Designing a nanobody against chorismate mutase

The target is chorismate mutase from Gammaproteobacteria: MPYKLYTVVLLLAAATFSATATSVSSPSIGNLINERLSWMKDVAGYKAQHHQAIEDLQQENKVLESTITDADSLGLKGESVRPFIQAQMDAAKAIQYRYRADWLAAPETDWQPRPLQDVRTQIGQLSARILQSVAARLKSGQPLTEQDRKAFMHAVQQKNLHEQDKNKIWETIKGISLKD

The starting nanobody, numbered sequentially like the target: QVQLVESGGGVVQTGDSLMLSCTVSGHIPDFHALGWFRQTPRKQREFVAAIYDVSDKTIYGNSVKGRFTVSRDNAKNMVYLRMNSLKPEDTAVYFCAVRLMFAGGLYDEDYVDYWGQGTQVTVSS

The predicted pose of the binder on its target:
């Protein structure tokens, strides 16, 4: 148990100090968005079981305003995030409607949605990580490129998600800006 | 499991100040707002104030803005509510609360993920 490594040096001189801060392979913005969208089947299942409508414009407006405020707390200009959040909500609703339509002909009686608290927690965590990743990219000064778009379109692959849904999400990411 | 325990409630007079404390035990998931709601009899719980875990940003309900201050001590796992210029209409049970970011509506009690048990504040006229 060589503490200091003394150290550590140097710690530092050895990989260990720099090794601790290593860039763990961070998921791309596209991978994070894809993971968030993967929870939309569970949301659709919950709404189906509880006879809730997929669209609730009054509730969606409250969620949108809350999301703008939450995004501002991450250092983003909250109003610049609005089109992106709307595009994600629209894609999420599209997935949910398409699952609900699928289930009319082919119910999935052997499947249950994950617990609502877990769904809410994961959606929130992923939303925060997505926006933090956008903020980090903006702070780096590196503009989004066509290669980034291609990587995004490749990474975002969900049943019941269509190309136009993905295009809209991508177009709105470019409108996000940092606070100040 | 996350537990929130409030303290510091009591009976005070109009114009007084009071500070509430909330001790947090357990791990709150990252990306949350930690703060306070209050409830008077026969009413829904009203949002009072919160502070985000990712920044020093604070949010206040309109009825308390300018009079109340929320703050957080992460080393002690505590959140505080300093209430100045108290009015009889501030009389309520005050609840410590956690809302996860991006997981539902802001300010709405239905989207609070963890609740404390509450502490009574009574402001005499």
């Amino acid at each position: 148990m060589p503490y200091k490594l003394y150290t550590v040096v140097l710690l530092l001189a050895a990989a260990t100090f720099s090794a601790t801060a290593t860039s763990v392979s961070s998921p791309s913005i596209g991978n994070l968005i894809n993971e968030r969208l993967s929870w939309m089947k569970d949301v659709a299942g919950y709404k189906a079981q509880h006879h809730q409508a997929i669209e609730d414009l009054q509730q969606e407006n409250k969620v949108l305003e809350s999301t703008i405020t939450d995004a501002d707390s991450l250092g983003l200009k909250g109003e610049s995030v609005r089109p992106f959040i709307q595009a994600q909500m629209d894609a999420a609703k599209a997935i949910q409607y398409r699952y609900r339509a699928d289930w009319l002909a082919a119910p999935e009686t052997d499947w249950q949605p994950r617990p609502l608290q877990d769904v809410r927690t994961q959606i929130g965590q992923l939303s925060a990580r997505i926006l933090q990743s956008v903020a980090a990219r903006l702070k780096s000064g590196q503009p989004l490129t066509e290669q980034d778009r291609k990587a995004f379109m490749h990474a975002v692959q969900q049943k019941n998600l269509h190309e136009q849904d993905k295009n809209k999400i991508w177009e709105t990411i470019k409108g996000i800006s940092l606070k100040d | 499991q996350v537990q929130l325990v409030e303290s510091g409630g009591g009976v005070v007079q109009t114009g007084d100040s009071l500070m509430l404390s909330c001790t947090v035990s357990g791990h709150i998931p990252d990306f949350h707002a930690l703060g306070w709601f209050r409830q008077t009899p026969r009413k829904q719980r009203e949002f009072v104030a919160a502070i985000y875990d990712v920044s020093d940003k604070t949010i206040y309900g309109n009825s308390v803005k300018g009079r109340f201050t929320v703050s957080r001590d992460n080393a002690k796992n505590m959140v505080y509510l300093r209430m100045n210029s108290l009015k009889p209409e501030d009389t309520a049970v005050y609840f410590c609360a956690v809302r996860l970011m991006f997981a539902g509506g802001l300010y709405d009690e239905d989207y609070v993920d963890y609740w404390g048990q509450g502490t009574q504040v009574t402001v005499s006229s």

All structures and binding outcomes here are computed predictions, and none has been measured.

Q: With the starting nanobody as parent, what follows from changing phenylalanine 31 to leucine and valine 54 to leucine?

A: The calculation strongly disfavors the pair and cannot place the variant reliably. In the parent, Phe31 in CDR1 rests against target Ala128 and Gln132, and Val54 in CDR2 against target Ser73 and Leu74. Leucine stays hydrophobic, so shape may matter at either site.

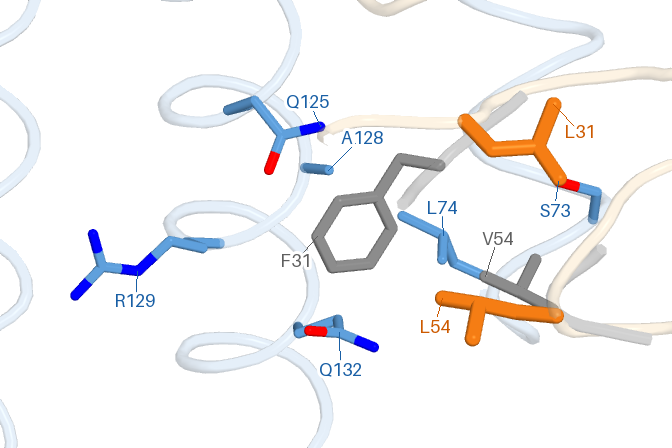
Phenylalanine 31 to leucine and valine 54 to leucine, overlaid on the parent's pose near target Leu74 and Ala128, with old side chains gray, new ones orange and target residues blue. In every panel, a dashed line is a polar contact in that particular model; some don't hold up in repeat predictions, and the text doesn't count them.

Q: How do serine 55 to aspartate and leucine 106 to serine fare?

A: The variant is predicted to bind more weakly. Asp55 still touches target Ser73 but loses serine's hydrogen bond to its backbone. In CDR3, Leu106 met target Thr69 and made a backbone hydrogen bond to target Ser66; in the shifted pose, Ser106 lies against target Lys62 instead.

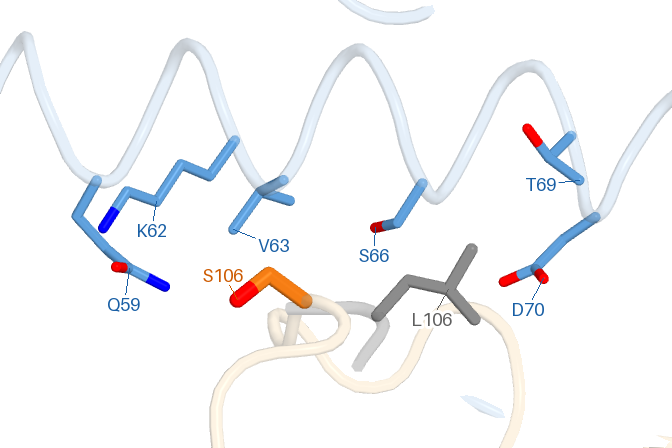
Leucine 106 to serine, with target Lys62, Ser66 and Thr69.

Q: What about lysine 57 to arginine with phenylalanine 102 to serine?

A: This is computed to be very unfavorable, with no dependable placement. The parent's Lys57 forms a salt bridge with target Asp72, while Phe102 in CDR3 nestles among the target's helical residues Thr67, Asp70, Ala71, Leu74, Ser127, Ala128 and Leu131. Arginine keeps the charge, making the lost ring the likelier cause.

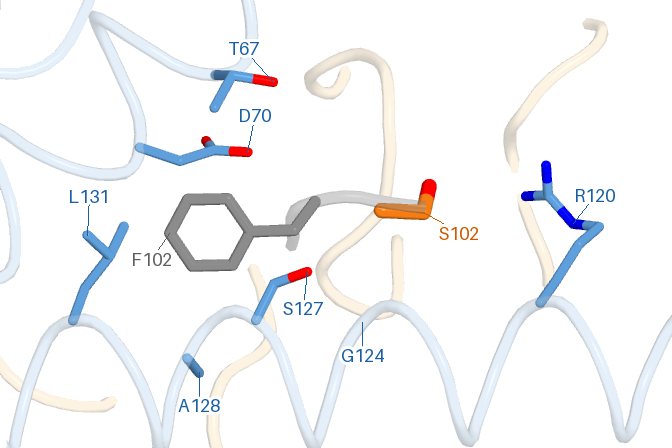
Phenylalanine 102 to serine, overlaid on the parent's pose near target Thr67 and Leu131.

Q: And tyrosine 52 to lysine with phenylalanine 102 to serine?

A: Much weaker binding is predicted, and the placement is uncertain. The parent's Tyr52 hydrogen-bonds to target Asp70 and lies against it and Ser73. This trial removes both that ring and the one at binder position 102, so their costs cannot be separated.

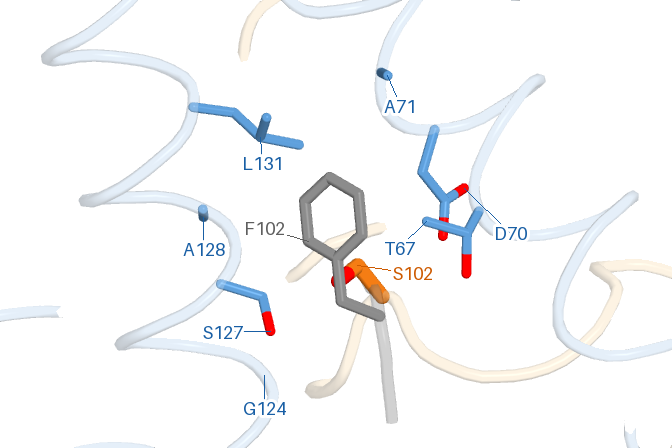
Phenylalanine 102 to serine, overlaid on the parent's pose near target Ala71 and Ser127.

Q: What comes of alanine 103 to valine and tyrosine 114 to asparagine?

A: The calculation favors this variant, which becomes the parent. Ala103 offered a backbone hydrogen bond to target Arg120, whereas Val103 leans against target Arg120 and Ile123. Tyr114 only grazed target Gln117, and Asn114 makes no lasting contact. Valine's added nonpolar surface plausibly explains the gain.

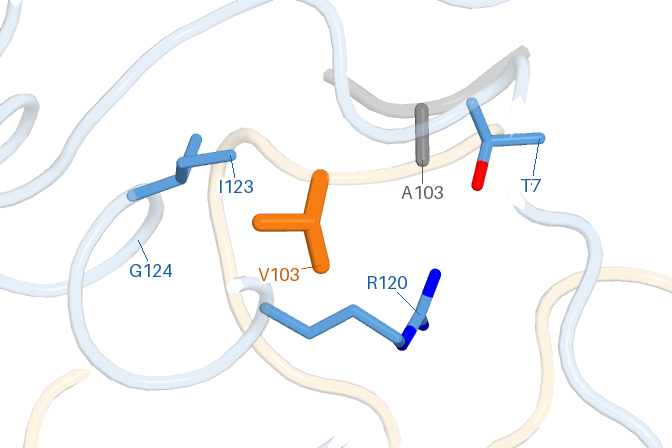
Alanine 103 to valine, with target Arg120 and Ile123.

Q: How do tyrosine 52 to arginine and glycine 105 to isoleucine compare?

A: They are strongly disfavored by the calculation, which finds no trustworthy pose. Arginine could in principle pair with target Asp70, but may be a poor substitute for tyrosine's ring. Gly105 skims target Lys62 and Ser66, where isoleucine might be too bulky.

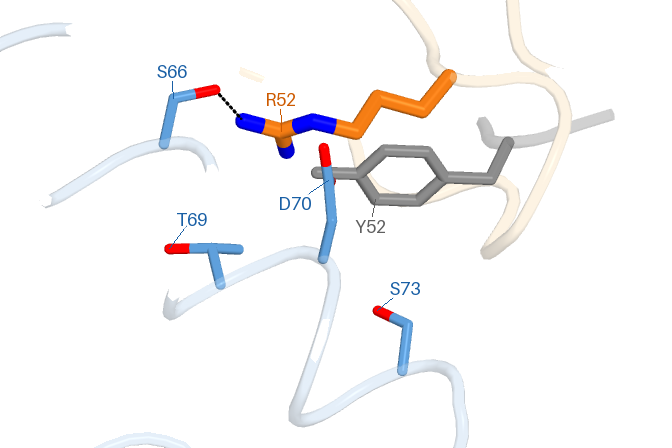
Tyrosine 52 to arginine, with target Asp70 and Ser73.

Q: What happens with aspartate 108 to glutamate and tyrosine 111 to phenylalanine?

A: The variant is predicted to bind far more weakly, in no well-defined position. In the parent's CDR3, Asp108 pairs with target Lys62 and Tyr111 hydrogen-bonds to target Gln59. Lengthening the acid or deleting the hydroxyl could upset these polar contacts.

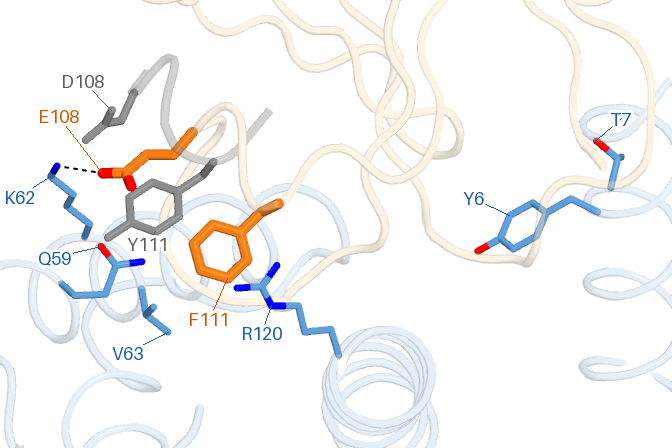
Aspartate 108 to glutamate and tyrosine 111 to phenylalanine, with target Gln59 and Lys62.

Q: What about alanine 33 to threonine with glycine 105 to alanine?

A: The pair is computed to be favorable and enters the parent. Binder position 33 has no consistent target contact either way, but Ala105 now rests against target Lys62, which glycine only brushed. Its methyl may fill a small gap. Elsewhere, binder Lys57 no longer sits near the like charge of target Lys179, though Val103 loses touch with target Ile123.

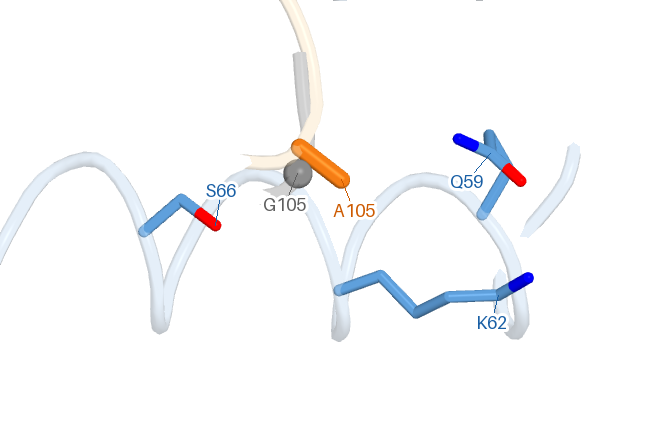
Glycine 105 to alanine, with target Lys62 and Ser66.

Q: How do phenylalanine 102 to arginine and leucine 106 to isoleucine fare?

A: The calculation disfavors them heavily and leaves the pose unresolved. Arginine would bring a charge to the largely nonpolar site around target Leu74 and Leu131. Isoleucine branches near the main chain and might disturb Leu106's backbone hydrogen bond to target Ser66.

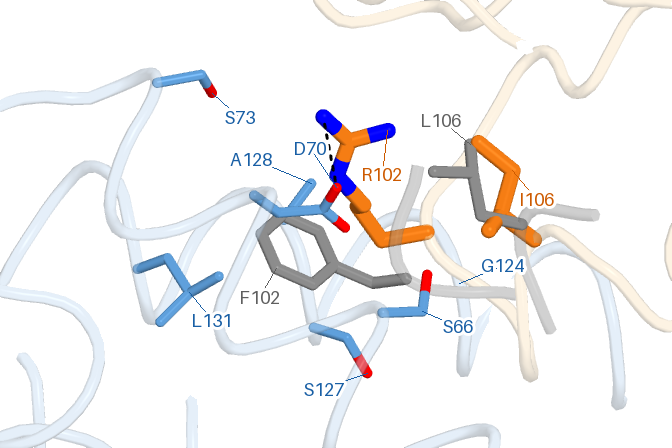
Phenylalanine 102 to arginine and leucine 106 to isoleucine, with target Ser66 and Leu131.

Q: What follows from methionine 101 to glycine and phenylalanine 102 to isoleucine?

A: Predicted binding is much weaker. Met101 covered target Asp70 and Leu74, while Gly101, in a shifted pose, merely grazes target Gly124, Gln125 and Ala128. Ile102 keeps some of the ring's neighbors but loses target Ala71, Leu74 and Leu131, suggesting that hydrophobicity without reach is insufficient.

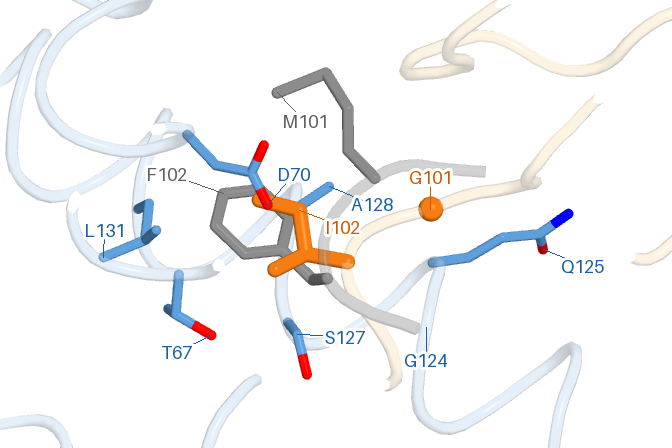
Methionine 101 to glycine and phenylalanine 102 to isoleucine, with target Asp70, Gly124 and Ala128.

Q: And methionine 101 to histidine with valine 103 to tryptophan?

A: These are computed to be highly unfavorable, with no reliable pose. Histidine is more polar and less pliable than the methionine beside target Leu74, and tryptophan may overfill valine's place against target Arg120.

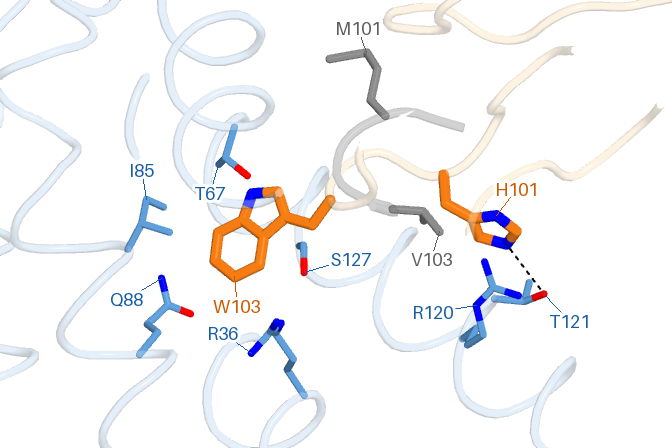
Methionine 101 to histidine and valine 103 to tryptophan, with target Thr67 and Arg120.

Q: What comes of phenylalanine 102 to glycine and aspartate 113 to serine?

A: The calculation disfavors the pair. Gly102 makes only glancing contact with target Asp70, Gly124 and Ser127, and Ser113 gives up aspartate's salt bridge to target Arg120. The contacts do not explain why this setback is milder than the earlier ones involving binder position 102.

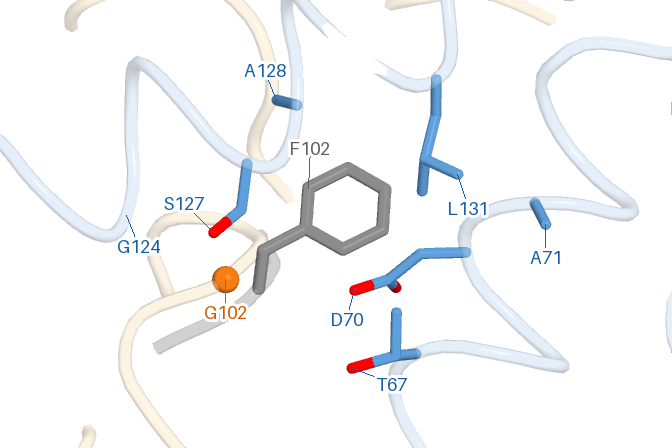
Phenylalanine 102 to glycine, with target Asp70, Gly124 and Ser127.

Q: How do glycine 104 to leucine and tyrosine 111 to arginine compare?

A: Far weaker binding is predicted, without a credible placement. Gly104 skirts target Val8, Val63 and Ser66, perhaps leaving little room for leucine. This parent's Tyr111 touches target Val8 and hydrogen-bonds to target Gln59 and the Lys4 backbone, an arrangement arginine may not reproduce.

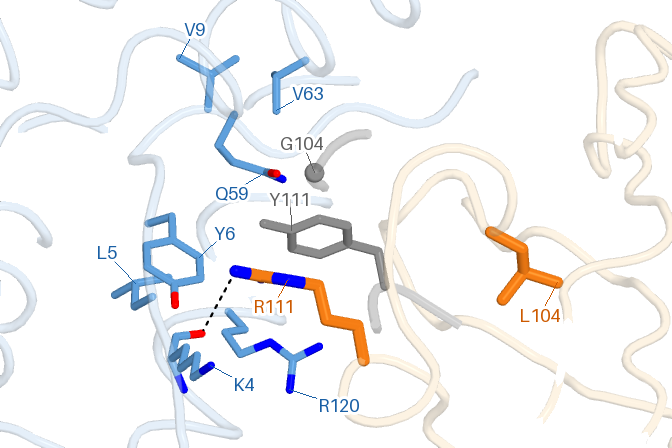
Glycine 104 to leucine and tyrosine 111 to arginine, with target Lys4, Gln59 and Val63.

Q: What about phenylalanine 102 to valine with tyrosine 111 to arginine?

A: The calculation strongly disfavors this combination and settles on no pose. Valine is probably too short to span the site between target Thr67 and Leu131, and tyrosine's hydrogen bonds are again at risk.

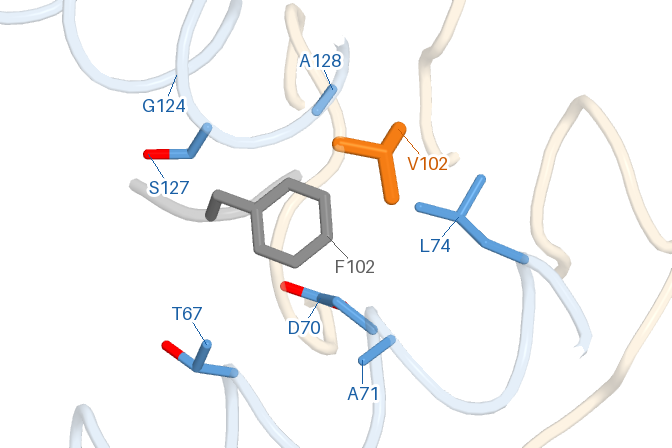
Phenylalanine 102 to valine, overlaid on the parent's pose near target Thr67, Leu74 and Ala128.

Q: What happens with isoleucine 59 to leucine and asparagine 114 to tyrosine?

A: The variant is predicted to bind more tightly and becomes the parent. Leu59 in CDR2 meets target Thr69 as isoleucine did, and the restored Tyr114 just brushes target Gln117. These contacts explain little, so the gain may lie elsewhere: binder Pro29 and Phe31 now reach target Thr121 and Gln125, respectively, and Val103 adds a backbone hydrogen bond to target Arg120.

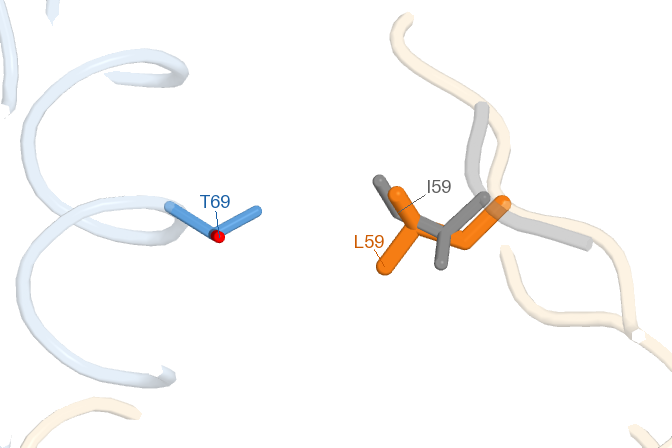
Isoleucine 59 to leucine, with target Thr69.

Q: How do aspartate 30 to serine and alanine 105 to glycine fare?

A: They are computed to be very unfavorable, and the pose becomes uncertain. Asp30 in CDR1 hydrogen-bonds to target Gln125 through its backbone, which serine could also do. Removing the Ala105 methyl from target Lys62 may therefore matter more, though neither change is tested alone.

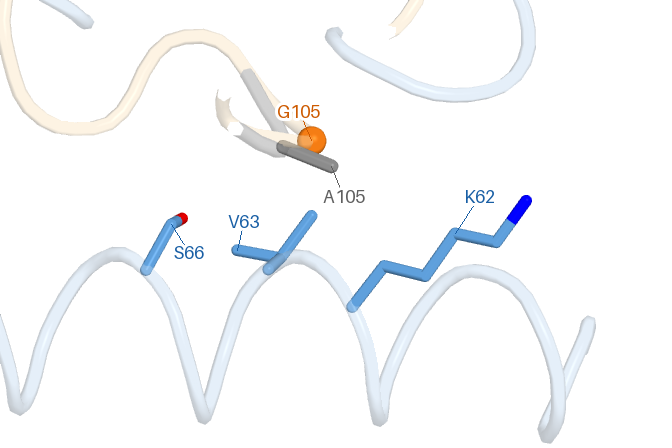
Alanine 105 to glycine, with target Lys62 and Ser66.

Q: What follows from valine 103 to alanine and leucine 106 to alanine?

A: Binding is predicted to weaken sharply. Ala103 scarcely reaches target Arg120, losing valine's hydrogen bond there and its contact with target Ile123. Ala106 keeps the backbone bond to target Ser66 but no longer covers target Thr69. Binder Asp108 also loses its salt bridge to target Lys62.

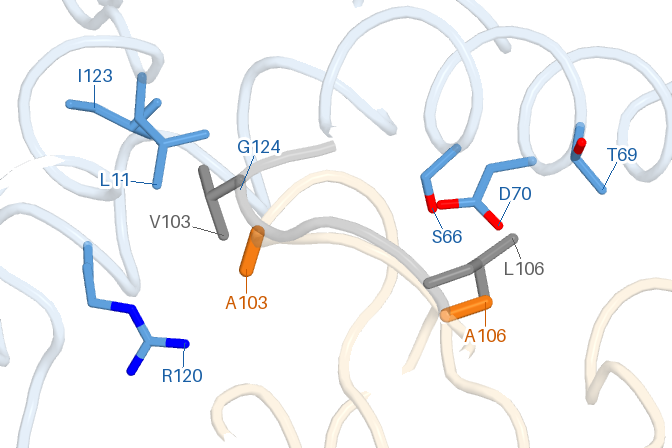
Valine 103 to alanine and leucine 106 to alanine, with target Thr69, Arg120 and Ile123.

Q: And lysine 57 to glutamine with phenylalanine 102 to tyrosine?

A: The pair is strongly disfavored by the calculation. Gln57 trades the salt bridge with target Asp72 for a hydrogen bond to the target's Ser73 backbone. Tyr102 keeps most of the ring's contacts and adds a hydrogen bond to the target's Asp70 backbone, but loses target Ala71. The missing charge or a partly buried hydroxyl could be responsible.

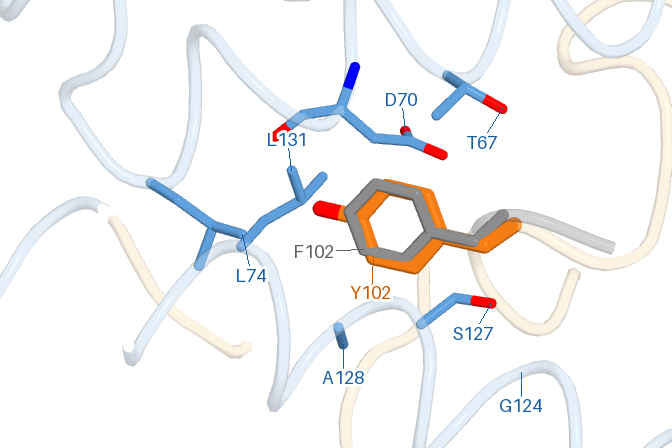
Phenylalanine 102 to tyrosine, with target Asp70, Leu74 and Leu131.

The best design carries alanine 33 to threonine, isoleucine 59 to leucine, alanine 103 to valine and glycine 105 to alanine. It has a confidently modelled interface and is predicted to bind much more tightly than the start.

Its sequence is: QVQLVESGGGVVQTGDSLMLSCTVSGHIPDFHTLGWFRQTPRKQREFVAAIYDVSDKTLYGNSVKGRFTVSRDNAKNMVYLRMNSLKPEDTAVYFCAVRLMFVGALYDEDYVDYWGQGTQVTVSS

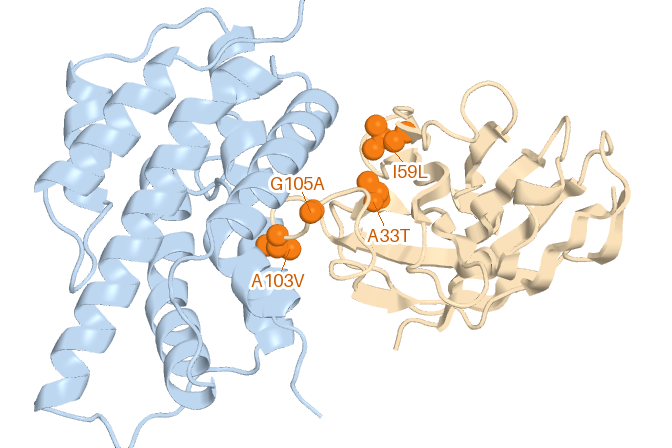
The whole final complex, with the target pale blue, the binder pale orange and side chains that differ from the start as orange spheres.

Although every change came paired with another, the predictions favor a consistent pattern. At the center is binder Phe102, filling the site lined by target Thr67, Ala71, Leu74, Ala128 and Leu131; every variant replacing it was disfavored. Around it they favor modest nonpolar side chains: binder Met101 against target Leu74, Val103 against target Arg120 and Ile123, Ala105 against target Lys62, and Leu59 and Leu106 against target Thr69. Binder Phe31 and Val54 extend this cover.

The favored polar contacts pair binder Tyr52 and Arg99 with target Asp70, and binder Tyr111 with target Gln59. Complementary charges complete the interface, with binder Lys57 facing target Asp72, and binder Asp108, Asp110 and Asp113 facing target Lys62, Lys4 and Arg120, respectively. The predictions argue against giving up the aromatic rings, neutralizing these salt bridges, trimming the nonpolar contacts, or putting bulky side chains at binder positions 103 to 105.